# Swapping side chains on a minibinder for a Commensalibacter zinc finger protein

A phenylalanine sits in a loop of our target, the Zinc finger CHC2-type domain-containing protein from Commensalibacter. Around its ring lie strands and loops bearing small residues and several positive charges, and against them rests a 71-residue minibinder. All structures and outcomes here are computed, with no experimental confirmation.

Target sequence: MMSVYVKTNSFRATPYKSLINYKEIKEKALAHSHLLLKTWLPNGVIKAHEYIALNPTRHDQHLGSFRINMRSGQWADFATSDRGGDLIALLAYLDHSTQSQATHKISSLLGLEAHHVR

Starting binder: DEDDVISPGGWTMRALEEAFVAAIDRLERNGTPRQRRRAARFLQSQMNAKLLRRLRRRHPEHFRLFEEYLQ

The two are predicted to dock like this:
Amino acid sequence: MMSVYVKTNSFRATPYKSLINYKEIKEKALAHSHLLLKTWLPNGVIKAHEYIALNPTRHDQHLGSFRINMRSGQWADFATSDRGGDLIALLAYLDHSTQSQATHKISSLLGLEAHHVR
Amino acid sequence: DEDDVISPGGWTMRALEEAFVAAIDRLERNGTPRQRRRAARFLQSQMNAKLLRRLRRRHPEHFRLFEEYLQ
Repeated sequence: MMSVYVKTNSFRATPYKSLINYKEIKEKALAHSHLLLKTWLPNGVIKAHEYIALNPTRHDQHLGSFRINMRSGQWADFATSDRGGDLIALLAYLDHSTQSQATHKISSLLGLEAHHVR
Repeated sequence: DEDDVISPGGWTMRALEEAFVAAIDRLERNGTPRQRRRAARFLQSQMNAKLLRRLRRRHPEHFRLFEEYLQ
């Protein structure tokens, strides 16, 4: 990616301050996956780099079919075929929200400034 | 060997075996024919021949249901 975002700290209002860097937020989310997953899915357990949890989007009472790979951020519910490639997609799924909304929420949770990549 | 990644989604043989059993159990308790077929096709897409032989050997009733769901 050849995109460059610009940060300025001289004034409070620049158009580049609202830019979202999805790749950066995706990478930061994965680096904090333990914290985020325990926050979003507190009933889950960690086994061999996987987070195994009840899927709150359905009446799920038995562990095993909803899994998040903590190394890659990929996740799946093998009972429904719902799946995604990163923790941004996971939060959007859990909240029934857009990717942009999930990215901003993760940025806020981690104390990061969201930057949109053009 | 069980910890080796074997699928496009980055899942190990052990993870897929556990997910297979849990998903089939769930779908038998509470799944429509459409839901069963969709899940079985997804499970199938993540497996290789070694895992299929293992599932047939270790979980023969789940494997029978899985095959039925694919129909």

That phenylalanine is the target's Phe78. The binder meets it with Trp11 from a loop, Leu16, Ala19 and Ala23 from helix 1, and Phe42 and Leu43 from helix 2. Each design is made from the best so far, called the reference, and compared with it.

## E18R

Problem: What verdict would you give E18R?

Solution: Unfavourable; predicted binding drops sharply. The binder's Glu18, in helix 1, forms salt bridges with the target's Lys47 and Arg67. Arginine loses both and only grazes Arg67, probably because like charges repel.

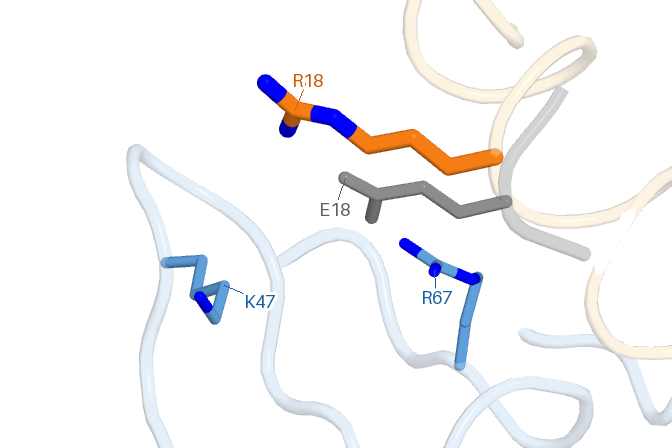
E18R near Lys47 and Arg67, with the old side chain gray, the new one orange and target residues blue. These views use one predicted model apiece and draw its polar contacts as dashes; some don't hold up in repeat predictions, and the text doesn't count them.

## L43K

Problem: Where does L43K land relative to the reference?

Solution: Far below it in predicted binding. The binder's Leu43 rests against target Phe78, while the lysine variant cannot be placed reliably. Burying a charge beside that ring is likely costly.

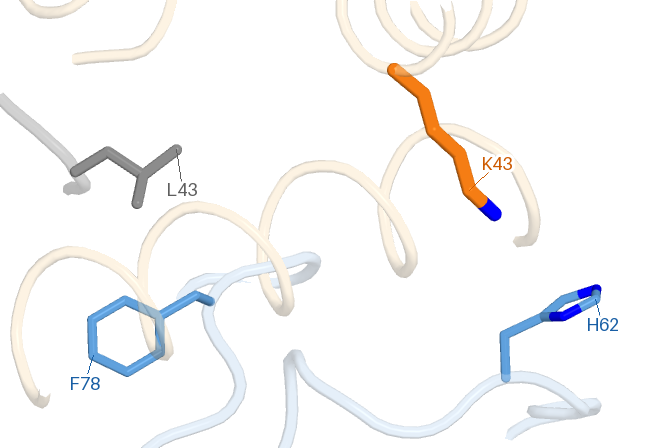
L43K laid onto the earlier pose, with target His62 and Phe78.

## E18W

Problem: Should we worry that E18W might wreck binding?

Solution: No, predicted binding is about the same, and the reference stays. Tryptophan gives up the binder's Glu18 salt bridges but lies against target Lys47, Ile52 and Gly64. That packing may repay the lost attraction.

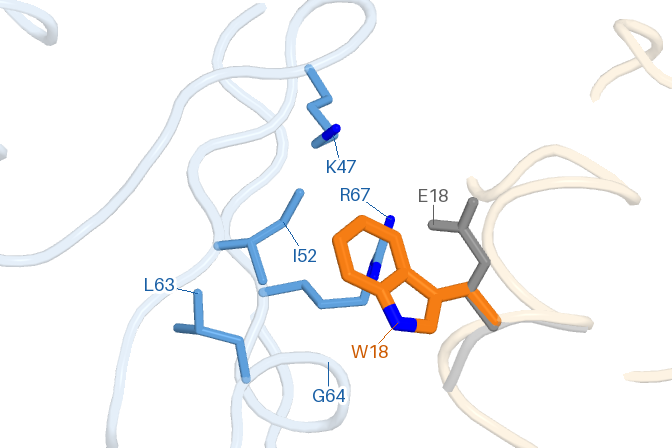
E18W with target Lys47, Ile52, Leu63, Gly64 and Arg67.

## F42E

Problem: How would you judge F42E?

Solution: Unfavourable; modelled binding falls steeply. The binder's Phe42 covers target Ala76, Phe78, Ser81 and Arg83. With glutamate the binder's position is uncertain, suggesting that a carboxylate cannot replace the broad ring, even near an arginine.

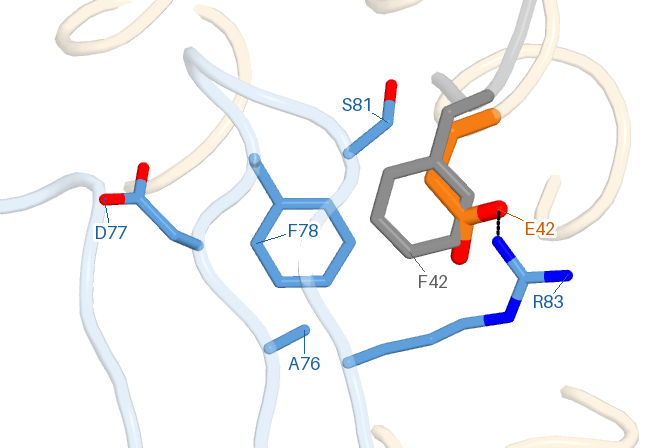
F42E with target Ala76, Asp77, Phe78, Ser81 and Arg83.

## A19H/R26I

Problem: Where does A19H/R26I stand against the reference?

Solution: Far below it, as predicted. In binder helix 1, Ala19 touches target Phe78, and Arg26 touches Ala79 near the target's Arg58. No dependable arrangement emerges for the variant. Histidine may crowd Phe78, but neither swap is tested alone.

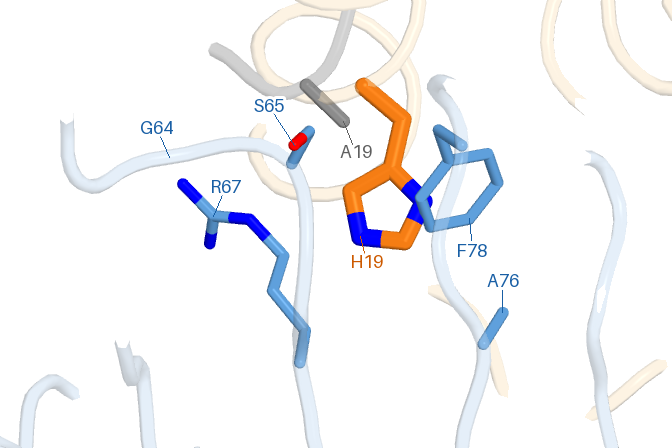
A19H laid onto the earlier pose, with target Gly64, Ser65, Arg67, Ala76 and Phe78.

## W11Y

Problem: Is W11Y cause for concern?

Solution: Yes, binding is predicted to worsen greatly. The binder's Trp11 nestles among target Glu50, Arg67, Ile68, Asn69, Gln74, Trp75, Ala76 and Phe78. Tyrosine hydrogen-bonds to the Ala76 backbone but keeps only the packing with Phe78. Its single ring apparently cannot span the strands as tryptophan does.

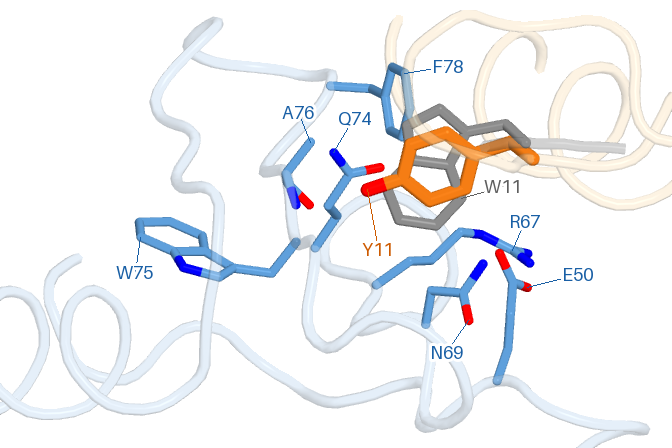
W11Y with target Glu50, Arg67, Asn69, Gln74, Trp75, Ala76 and Phe78.

## A23I

Problem: What is your verdict on A23I?

Solution: Unfavourable; computed binding is much weaker. The binder's Ala23 fits against target Phe78 and Ala79, and isoleucine leaves the docking unresolved. The space is probably too tight for it.

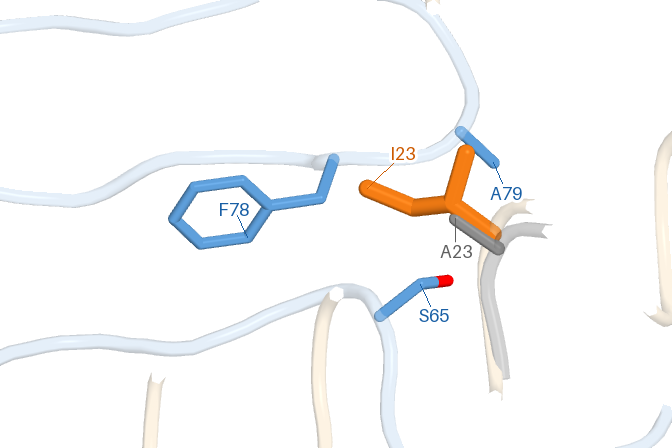
A23I laid onto the earlier pose, with target Ser65, Phe78 and Ala79.

## A15R/R38I

Problem: Where does A15R/R38I land?

Solution: The prediction puts it far below the reference. Binder Ala15, in helix 1, skims target Glu50 and Arg67, while binder Arg38, in helix 2, leans on target Ser81. The variant has no trustworthy placement, and either swap could be responsible.

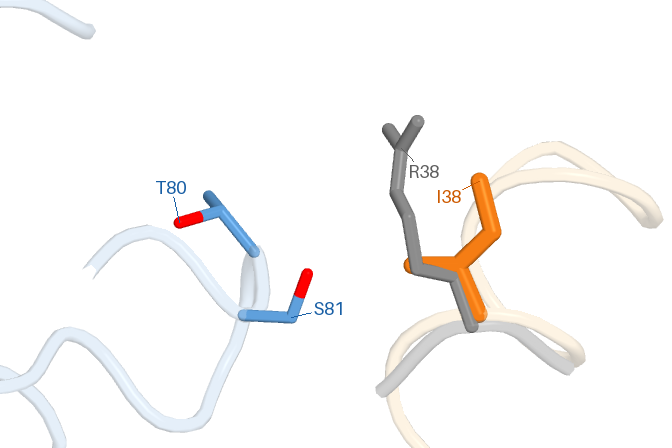
R38I laid onto the earlier pose, with target Thr80 and Ser81.

## G9N/W11A

Problem: Should G9N/W11A worry us?

Solution: Yes, expected binding is far worse. In the binder's loop, Gly9 only brushes target Gln74, whereas Trp11 spreads across the strands. The variant's fit is undetermined. Losing the large ring is a plausible cause, though asparagine may contribute.

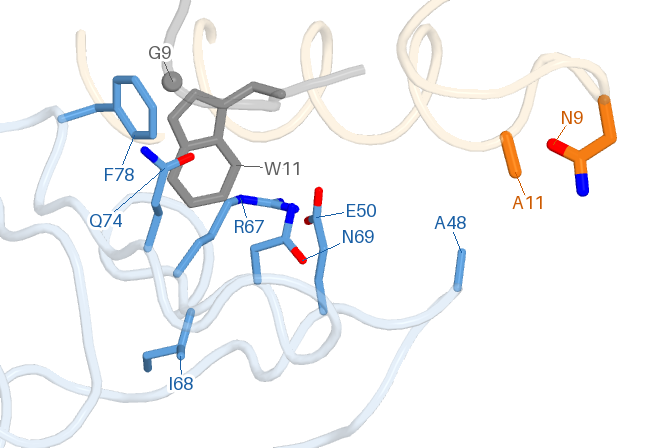
G9N/W11A laid onto the earlier pose, with target Ala48, Glu50, Arg67, Ile68, Asn69, Gln74 and Phe78.

## G9L/A23I

Problem: What verdict does G9L/A23I earn?

Solution: Unfavourable; predicted binding plunges. The swaps add bulk near target Gln74 and against Phe78 and Ala79, and no clear binding mode remains. A23I alone already causes a large drop, and leucine in the binder's loop does not rescue it.

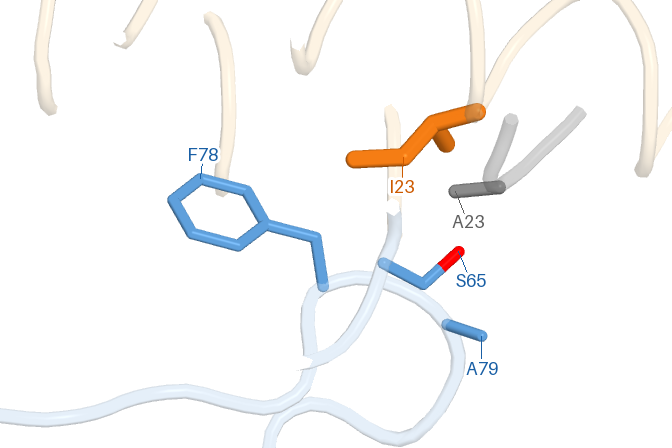
A23I with target Ser65, Phe78 and Ala79.

## K50R

Problem: Where does K50R land relative to the reference?

Solution: Above it in predicted binding, so this design becomes the reference. Neither lysine nor arginine at this position in binder helix 3 makes lasting contact with the target. The contacts do not explain the gain.

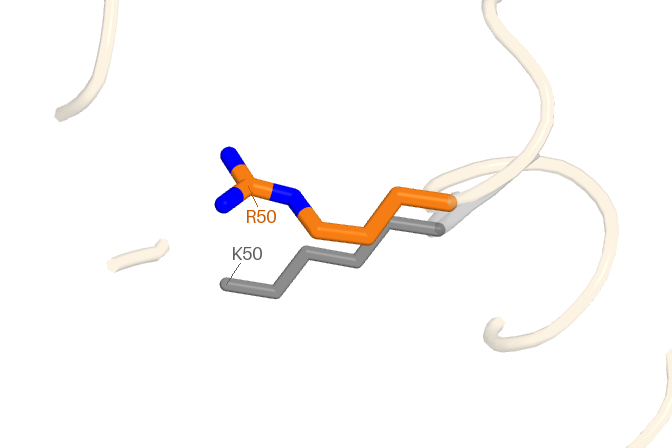
K50R, with no target residue close enough to draw.

## G10P/A19L

Problem: Is there reason to worry about G10P/A19L?

Solution: Yes, modelled binding is far weaker, and the binder's placement is unclear. Binder Gly10 makes a backbone hydrogen bond to target Asn69, and binder Ala19 meets Phe78. Proline restricts the backbone and lacks an amide hydrogen, while leucine needs more room. Either could spoil the fit.

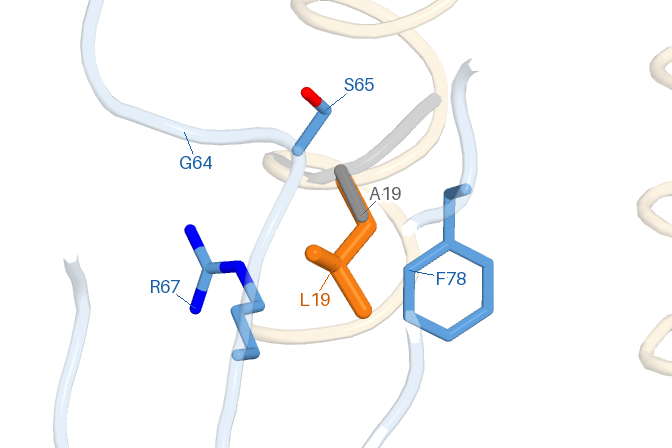
A19L laid onto the earlier pose, with target Gly64, Ser65, Arg67 and Phe78.

## A23V/R38H

Problem: How would you call A23V/R38H?

Solution: Unfavourable; computed binding falls a long way. Yet binder Val23 still touches target Phe78 and Ala79, and His38 hydrogen-bonds to target Ser81, as Arg38 does in the current reference. Binder Ala22 loses contact with target Ser65, but that hardly explains so large a drop.

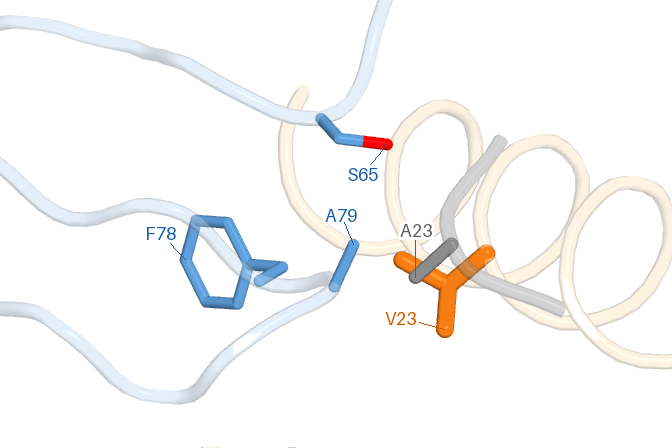
A23V with target Ser65, Phe78 and Ala79.

## A40S

Problem: How does A40S compare with the reference?

Solution: It comes out ahead in the prediction, and joins K50R in the new reference. Position 40, in binder helix 2, has no consistent target partner before or after the swap, so the reason remains open.

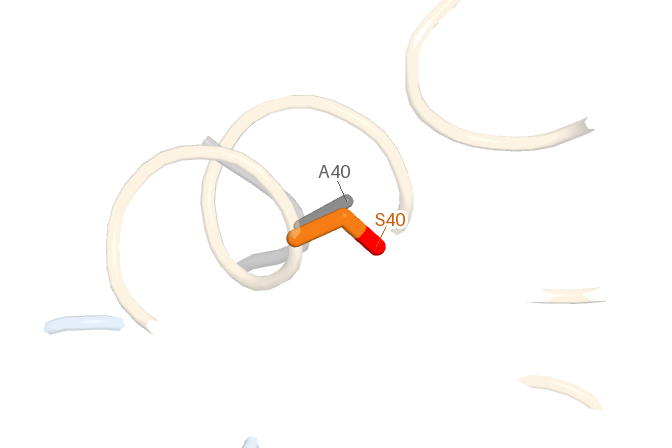
A40S, with no target residue close enough to draw.

## A23H

Problem: Should we be nervous about A23H?

Solution: Yes, binding is expected to suffer badly. Where binder Ala23 tucks against target Phe78 and Ala79, histidine yields no convincing complex. As with isoleucine, crowding is the likely cause.

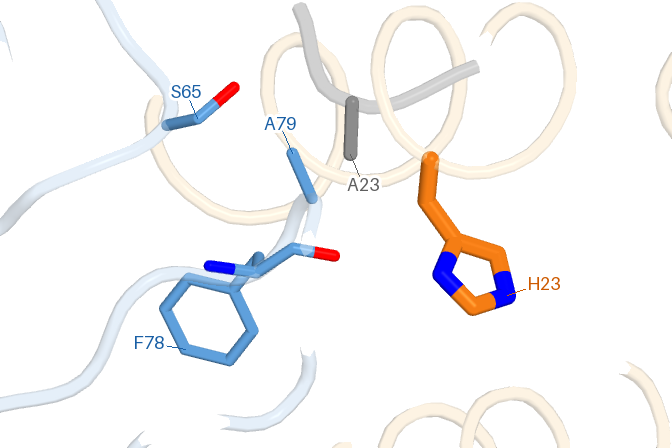
A23H laid onto the earlier pose, with target Ser65, Phe78 and Ala79.

## A23T/R26E

Problem: What verdict would you give A23T/R26E?

Solution: Favourable; predicted binding goes up, and both swaps enter the reference. Binder Thr23 keeps the contacts with target Phe78 and Ala79 and adds a hydrogen bond to Ser65. Threonine is shaped much like valine, but its hydroxyl may suit this partly polar spot.

At binder position 26, an arginine near the target's like-charged Arg58 becomes a glutamate that forms a salt bridge with it, although it loses the Ala79 contact and sits near the target's negative Asp60. Elsewhere, binder Arg38 gains a backbone hydrogen bond to target Ser81, and binder Ala22 parts from Ser65. Both swaps look helpful, but neither can be credited alone.

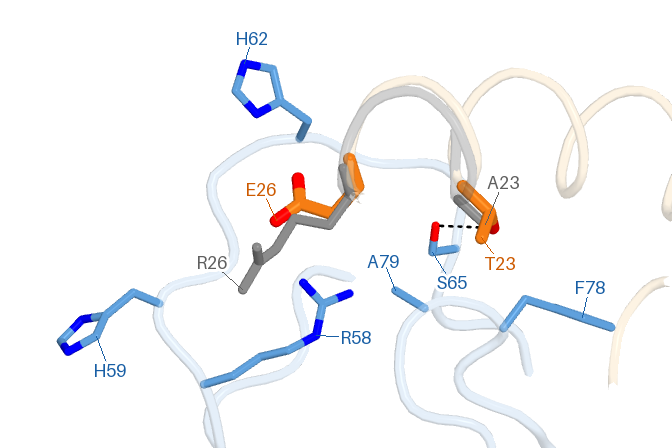
A23T/R26E with target Arg58, His59, His62, Ser65, Phe78 and Ala79.

## R38P

Problem: Where does R38P land?

Solution: On par in predicted binding, so the reference keeps Arg38. Proline loses the packing against target Ser81 but retains the backbone hydrogen bond, suggesting that the long side chain adds little in this design.

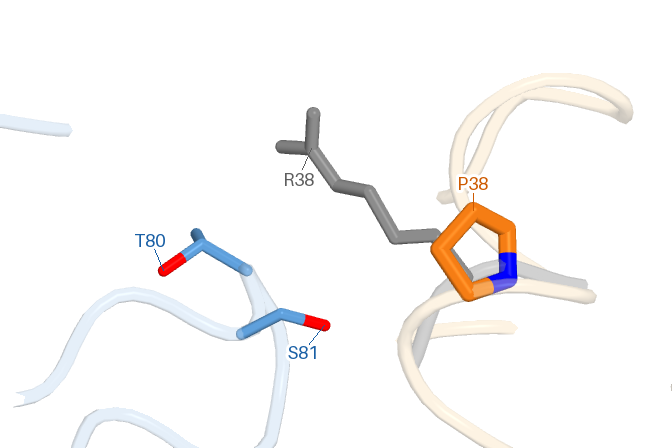
R38P with target Thr80 and Ser81.

## What this target wants from a binder

The best design is A23T/R26E/A40S/K50R. It is predicted to bind far better than the start, with a confidently modelled interface.

Final binder: DEDDVISPGGWTMRALEEAFVATIDELERNGTPRQRRRASRFLQSQMNARLLRRLRRRHPEHFRLFEEYLQ

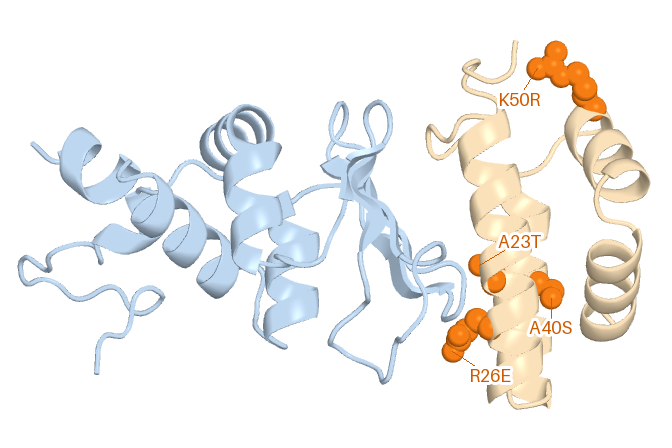
The whole final complex, with the target pale blue, the binder pale orange and side chains that differ from the start as orange spheres.

The predictions favor a nonpolar collar around the target's Phe78. On the binder, that means tryptophan at 11 reaching across the strands, phenylalanine at 42, and leucines at 16 and 43. Close to the ring, they favor small side chains: alanine at 19, and alanine or threonine at 23. Binder Gly10 supplies backbone hydrogen bonds to target Asn69 and Gln74, though positions 10 and 19 are only changed in paired swaps.

Around the collar, the favored design answers the target's positive charges, with Glu18 facing target Lys47 and Arg67, and Glu26 facing target Arg58. Tryptophan at 18 and proline at 38 are tolerated. Binder Ser40 and Arg50 help for reasons the contacts do not reveal.

The predictions argue against a smaller residue at binder position 11, a positive charge at 18, bulky side chains at 23, and charged replacements for the nonpolar residues at 42 and 43.